# Antibody variants against a cell division protein

Target, a cell division protein: MSREFVLRDQVTIHAPLERCFLLSTSVEIVERELRMHPERGRMSGFVEDGDTVLWKGWKFGLPQFHESIIEEFRPCSFFRDRMISGRFKTFEHDHSFDLLADGSVRLRDEIRFSMRWGWLGKMLGVLLLRPHIRRLLRRRFGLLKRIAESEEWRDYIPARDASEALLTGRGRWKVGS

Starting antibody Fv, numbered sequentially along each chain: VH: QVQLQESGPGLVKPSETLSLTCTVSGFSIDDYSVHWVRQAPGKGLEWLGVIFHDGTTKYNTPFTSRLTISVDTSKNQFSLKLSSVTAADTAVYYCARGFPMVLDHWGQGTLVTVSS VL: EIVLTQSPDFQSVTPKEKVTITCRASQSVGLDIHWYQQKPDQSPKLLIKHASLLFSGIPSRFSGSGSGTDFTLTINSLEAEDAATYYCQQSYGSSWTFGQGTKLEIK

Every structure, gain and loss described here is computed rather than measured.

## 1. VH F52W

VH Phe52, in CDR-H2, rests against Arg154 and Asp155 on a target helix. How does the larger tryptophan compare?

Prediction: The variant ranks lower than its parent, the starting design. No reliable binding pose emerges, so contacts cannot explain the result.

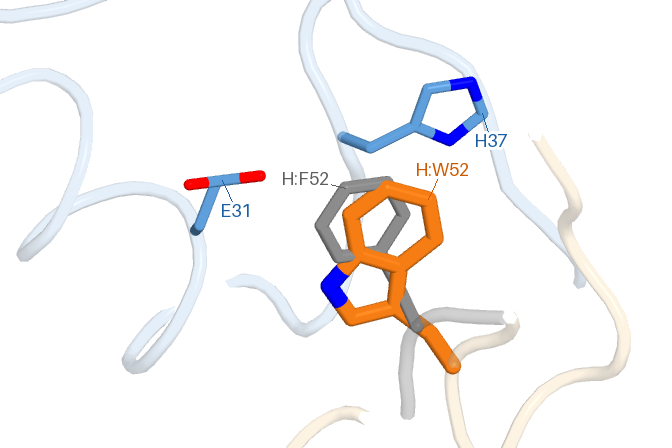
VH F52W near target Glu31 and His37, with the parent overlaid on the new pose (old side chain gray, new orange, target blue). Only one of the repeated predictions is pictured each time, with dashes for its possible hydrogen bonds; the text goes by what most predictions agree on, which may be fewer bonds.

## 2. VH H53V

VH His53, also in CDR-H2, hydrogen-bonds to the target backbone at Arg154 and Ile157 and touches Arg154, Pro158 and Ala159. What does valine do here?

Prediction: The mutation is computed to be unfavorable, and the antibody's placement is uncertain. Valine's side chain cannot form hydrogen bonds, a plausible cause.

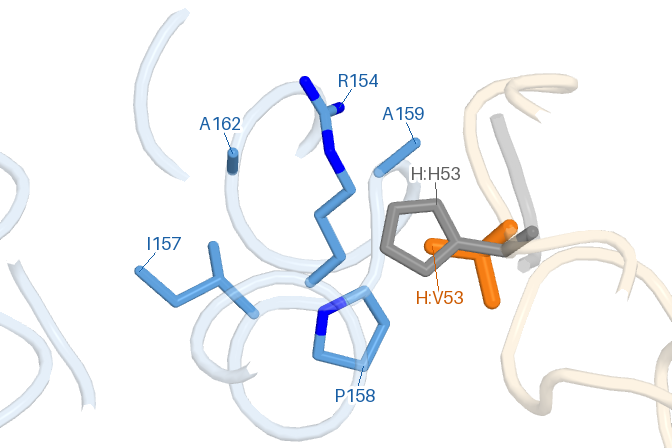
VH H53V with target Arg154, Ile157, Pro158 and Ala159.

## 3. VH F52Y

What if the VH Phe52 ring, lying against target Arg154 and Asp155, gains a hydroxyl?

Prediction: Tyrosine ranks worse and yields no dependable pose. A polar group at the ring's tip may be poorly accommodated.

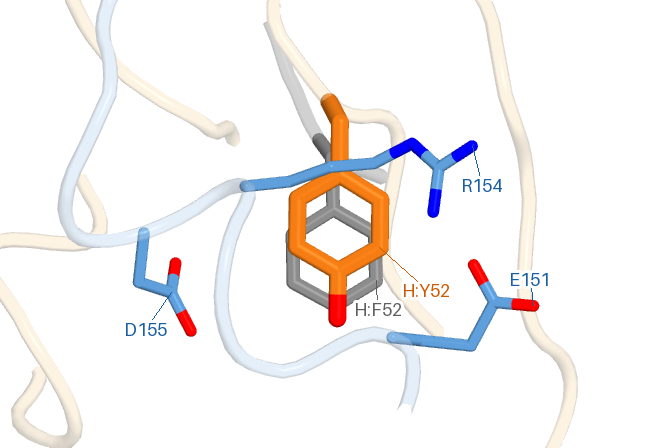
VH F52Y with target Glu151, Arg154 and Asp155.

## 4. VH H53I

Isoleucine offers more nonpolar surface than valine. How does it fare in place of VH His53, which bonds to the target backbone beside Pro158?

Prediction: It ranks lower than the parent, without a well-defined complex. Hydrophobic bulk apparently cannot replace histidine's flat, polar ring.

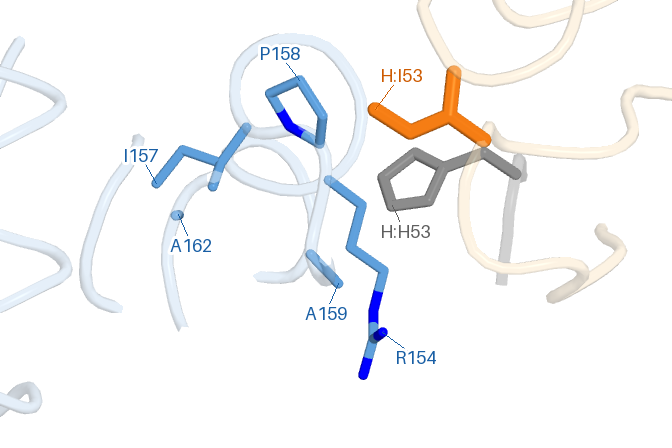
VH H53I with target Arg154, Ile157, Pro158 and Ala159.

## 5. VH T56Q + VL K49N

VH Thr56, in CDR-H2, touches target Arg154, while the framework residue VL Lys49 forms a salt bridge with target Glu31. What happens when both become neutral amides?

Prediction: The pair is predicted to impair binding, leaving the pose unresolved. Losing the lysine's charge could be responsible, but this variant cannot separate the mutations.

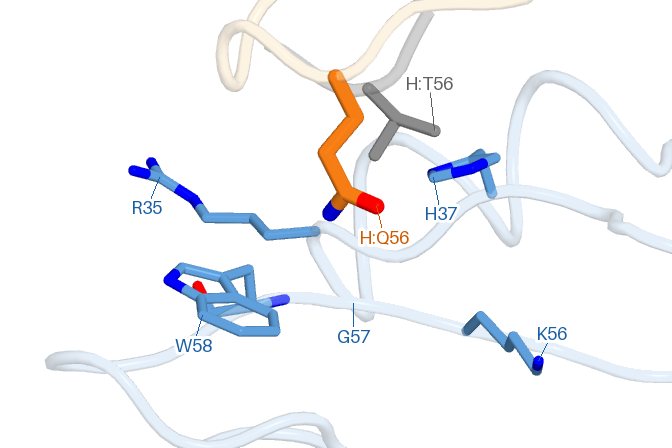
VH T56Q near target Arg35, His37 and Trp58, with the parent overlaid on the new pose.

## 6. VH F99L

VH Phe99, in CDR-H3, contacts target Glu28 and Asp155. What is the effect of leucine, also hydrophobic but without a ring?

Prediction: Leucine ranks worse, so the starting design remains the parent. The pose is unreliable, but the broader ring may cover the target or support its own loop better.

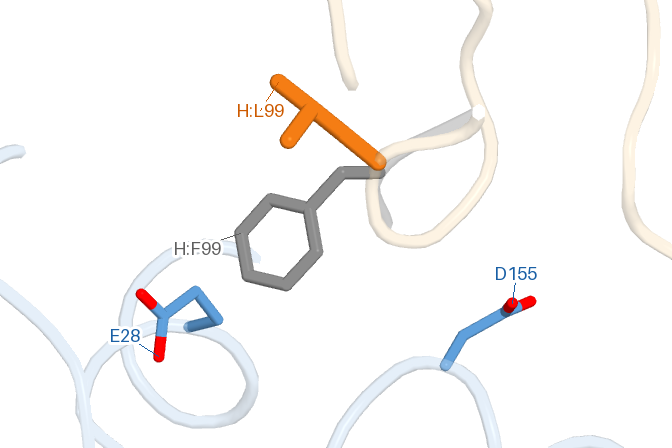
VH F99L with target Glu28 and Asp155.

## 7. VL L31F

VL Leu31, in CDR-L1, lies against target Arg35, in a loop, and Arg139, in a helix. How does phenylalanine compare?

Prediction: It ranks higher, and this variant becomes the parent. VL Phe31 touches both arginines, whose flat, positively charged ends probably suit an aromatic face. Elsewhere, VL Ser52 gains a hydrogen bond to target Arg35, VL Leu53 loses contact with that arginine, and VH Met101 loses contact with target Asp155.

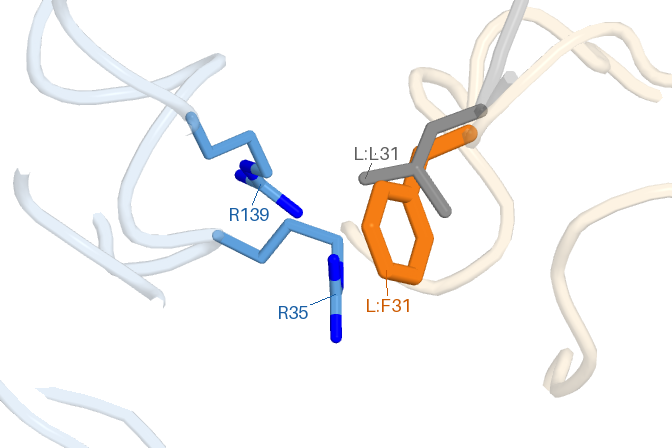
VL L31F with target Arg35 and Arg139.

## 8. VL S52W

VL Ser52, in CDR-L2, now hydrogen-bonds to target Arg35. What follows from placing tryptophan there?

Prediction: The variant ranks far lower, with no trustworthy pose. Tryptophan removes the bonding hydroxyl and may crowd a site suited to a small side chain.

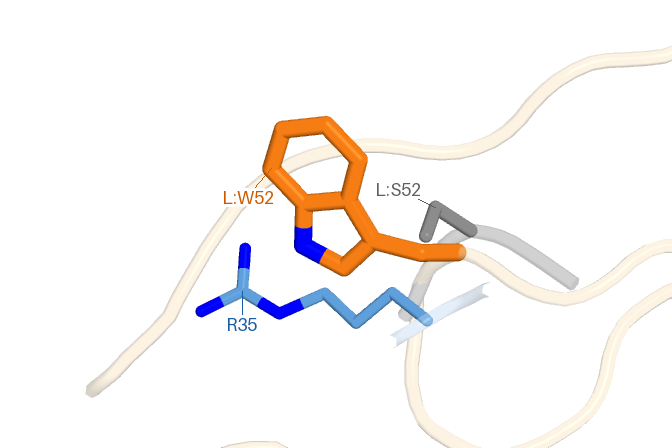
VL S52W with target Arg35.

## 9. VH T56D

VH Thr56 touches the positively charged target Arg154. How does a negatively charged aspartate fare?

Prediction: It is computed to be strongly unfavorable, and the complex is poorly defined. VH Asp54 already pairs with that arginine and target Glu151 is nearby, so another acid may meet more repulsion than attraction.

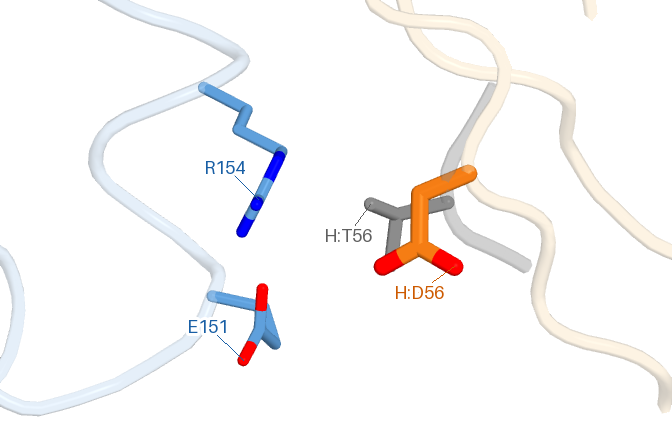
VH T56D with target Glu151 and Arg154.

## 10. VH H53E

VH His53 bonds to the backbone of target Arg154 and Ile157 and touches Pro158 and Ala159. What does glutamate, a polar replacement, do?

Prediction: Glutamate ranks much worse and leaves the antibody's position in doubt. Backbone carbonyls need a hydrogen-bond donor, so the likely problem is that a carboxylate, unlike histidine, can only accept.

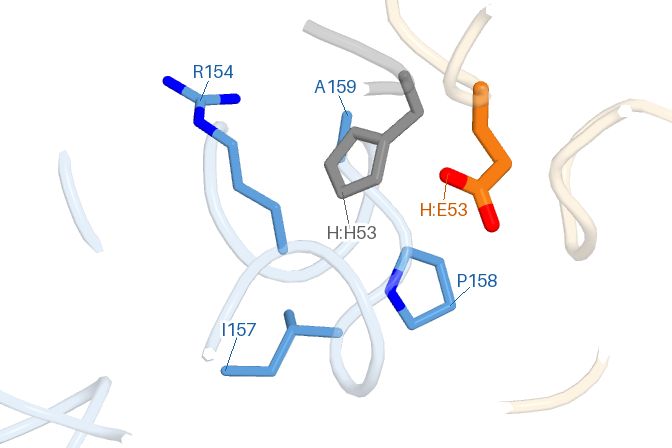
VH H53E with target Arg154, Ile157, Pro158 and Ala159.

## 11. VH F52M + VL Y92L

In this parent, VH Phe52 contacts target Glu151, Arg154 and Asp155, and VL Tyr92, in CDR-L3, contacts target Arg146. What if both rings become nonaromatic side chains?

Prediction: The variant ranks lower. VL Leu92 still touches target Arg146, but VH Met52 keeps only target Arg154, and VH Ser33 loses its hydrogen bond to target Asp155. A looser fit around that aspartate may explain the drop, although neither mutation is tested alone.

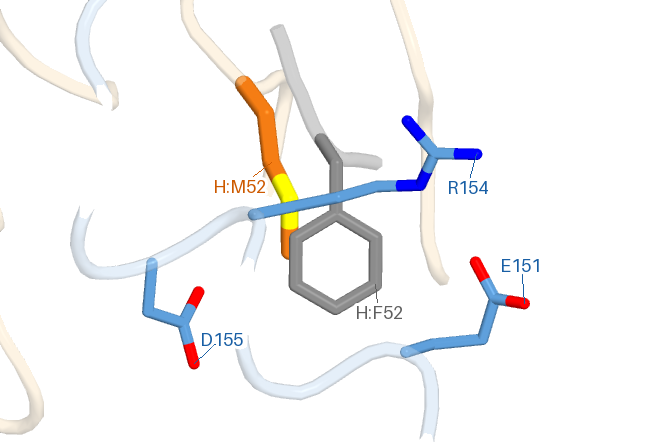
VH F52M with target Glu151, Arg154 and Asp155.

## 12. VL K49N

VL Lys49 pairs with Glu31 on a target helix. What does asparagine do without an accompanying mutation?

Prediction: It is predicted to impair binding severely, and no convincing pose results. Shorter and uncharged, asparagine cannot keep the salt bridge, which suggests that this framework contact matters.

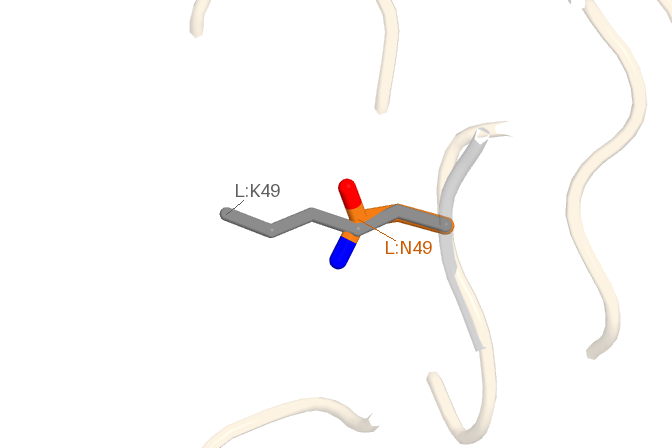
VL K49N, with the parent overlaid on the new pose and no target residue near enough to draw.

## 13. VL D32K

VL Asp32, in CDR-L1, forms salt bridges with target Arg32 and Arg146, both in helices. What follows from reversing its charge?

Prediction: Lysine ranks far worse, with no settled binding arrangement. It probably turns attraction to both arginines into repulsion.

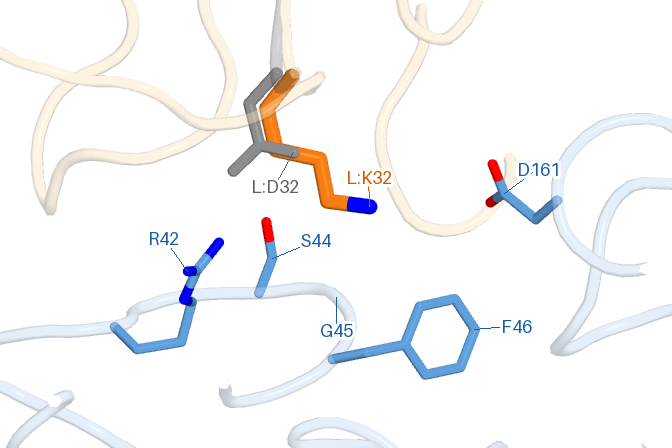
VL D32K near target Arg42, Phe46 and Asp161, with the parent overlaid on the new pose.

## 14. VH H53Y

VH His53 meets the target backbone at Arg154 and Ile157. How does tyrosine, also aromatic and able to donate a hydrogen bond, compare?

Prediction: The mutation is computed to be highly unfavorable, and the pose is uncertain. Together with valine, isoleucine and glutamate, it suggests that both histidine's size and the placement of its nitrogens matter.

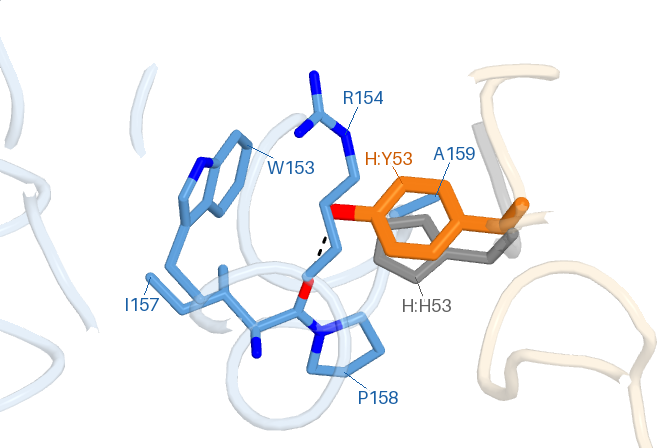
VH H53Y with target Trp153, Arg154, Ile157, Pro158 and Ala159.

## 15. VH P100F

VH Pro100, in CDR-H3, touches target Glu28 and Tyr156. What happens when phenylalanine replaces this rigid residue?

Prediction: The variant ranks far higher and becomes the parent, retaining VL L31F. VH Phe100 keeps both contacts and adds target Asp155. VH Met101 regains contact with that aspartate and forms a backbone hydrogen bond to it, while VH Asp30 settles against target Ala159. The larger ring probably fills the site better, and removing proline may let the loop adjust.

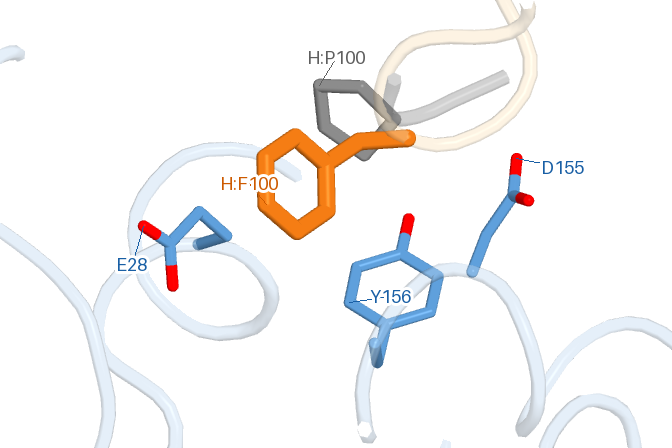
VH P100F with target Glu28, Asp155 and Tyr156.

## 16. VH D30N + VH F52W

VH Asp30, in CDR-H1, touches target Ala159, and their backbones share a hydrogen bond. VH Phe52 contacts target Glu151, Arg154 and Asp155. How do asparagine and tryptophan fare together?

Prediction: The pair ranks better and is kept. VH Asn30 preserves the backbone bond but not the packing, and VH His53 loses packing against target Arg154. VH Trp52 lies against target Glu151 and Arg154 and hydrogen-bonds to Asp155, which may help. Yet F52W alone ranks lower in the starting design, so the gain could depend on D30N, the mutations already retained, or both.

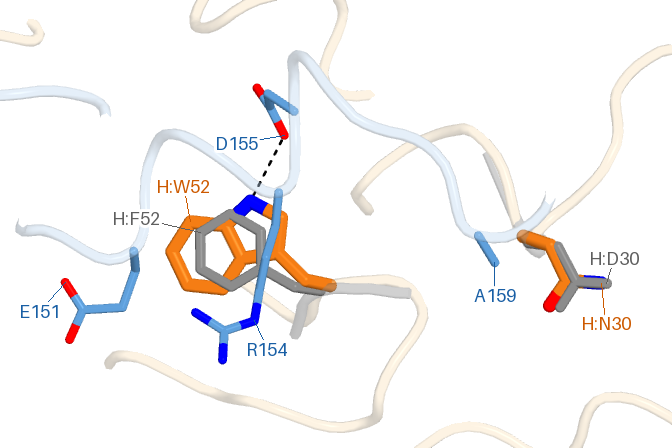
VH D30N + VH F52W with target Glu151, Arg154, Asp155 and Ala159.

## What the predictions favor

The best design carries VH D30N + VH F52W + VH P100F + VL L31F. It ranks far above the start, and its interface is modelled with confidence.

Final sequence: VH: QVQLQESGPGLVKPSETLSLTCTVSGFSINDYSVHWVRQAPGKGLEWLGVIWHDGTTKYNTPFTSRLTISVDTSKNQFSLKLSSVTAADTAVYYCARGFFMVLDHWGQGTLVTVSS VL: EIVLTQSPDFQSVTPKEKVTITCRASQSVGFDIHWYQQKPDQSPKLLIKHASLLFSGIPSRFSGSGSGTDFTLTINSLEAEDAATYYCQQSYGSSWTFGQGTKLEIK

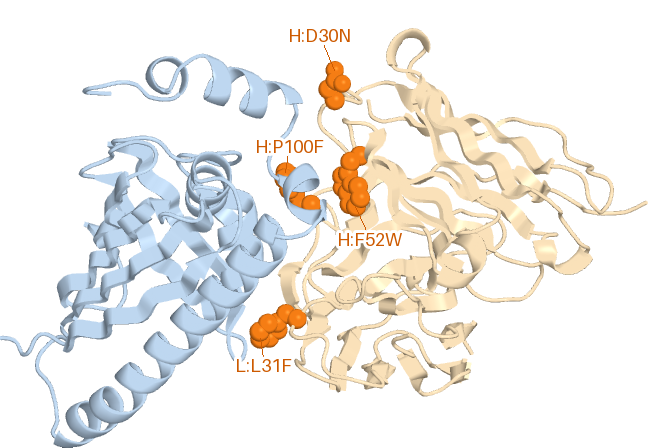
The final complex, with the target pale blue, the antibody pale orange and the mutated side chains as orange spheres.

In VH, the predictions favor aromatic packing and hydrogen bonds along the target stretch from Glu151 to Ala159. Target Asp155 is central, meeting VH Ser33, Trp52, Phe100 and Met101. Phenylalanine at VH 100 gives the largest computed gain, while tryptophan at VH 52 is supported only alongside the other retained mutations. Histidine at VH 53 and phenylalanine at VH 99 outrank their tested replacements, although the final model shows the former touching only target Ala159 and no target contact for the latter. Beside the salt bridge from VH Asp54 to target Arg154, neutral threonine is preferred at VH 56.

In VL, the predictions favor an acid at 32 for target Arg32 and Arg146, lysine at 49 for target Glu31, an aromatic ring at 31 for target Arg35 and Arg139, and a small hydrogen-bonding serine at 52 for target Arg35.

The computed rankings argue against removing or reversing those VL charges, adding bulk at VL 52, placing an acid at VH 56, replacing VH His53, or removing the rings at VH 52 and VL 92 together.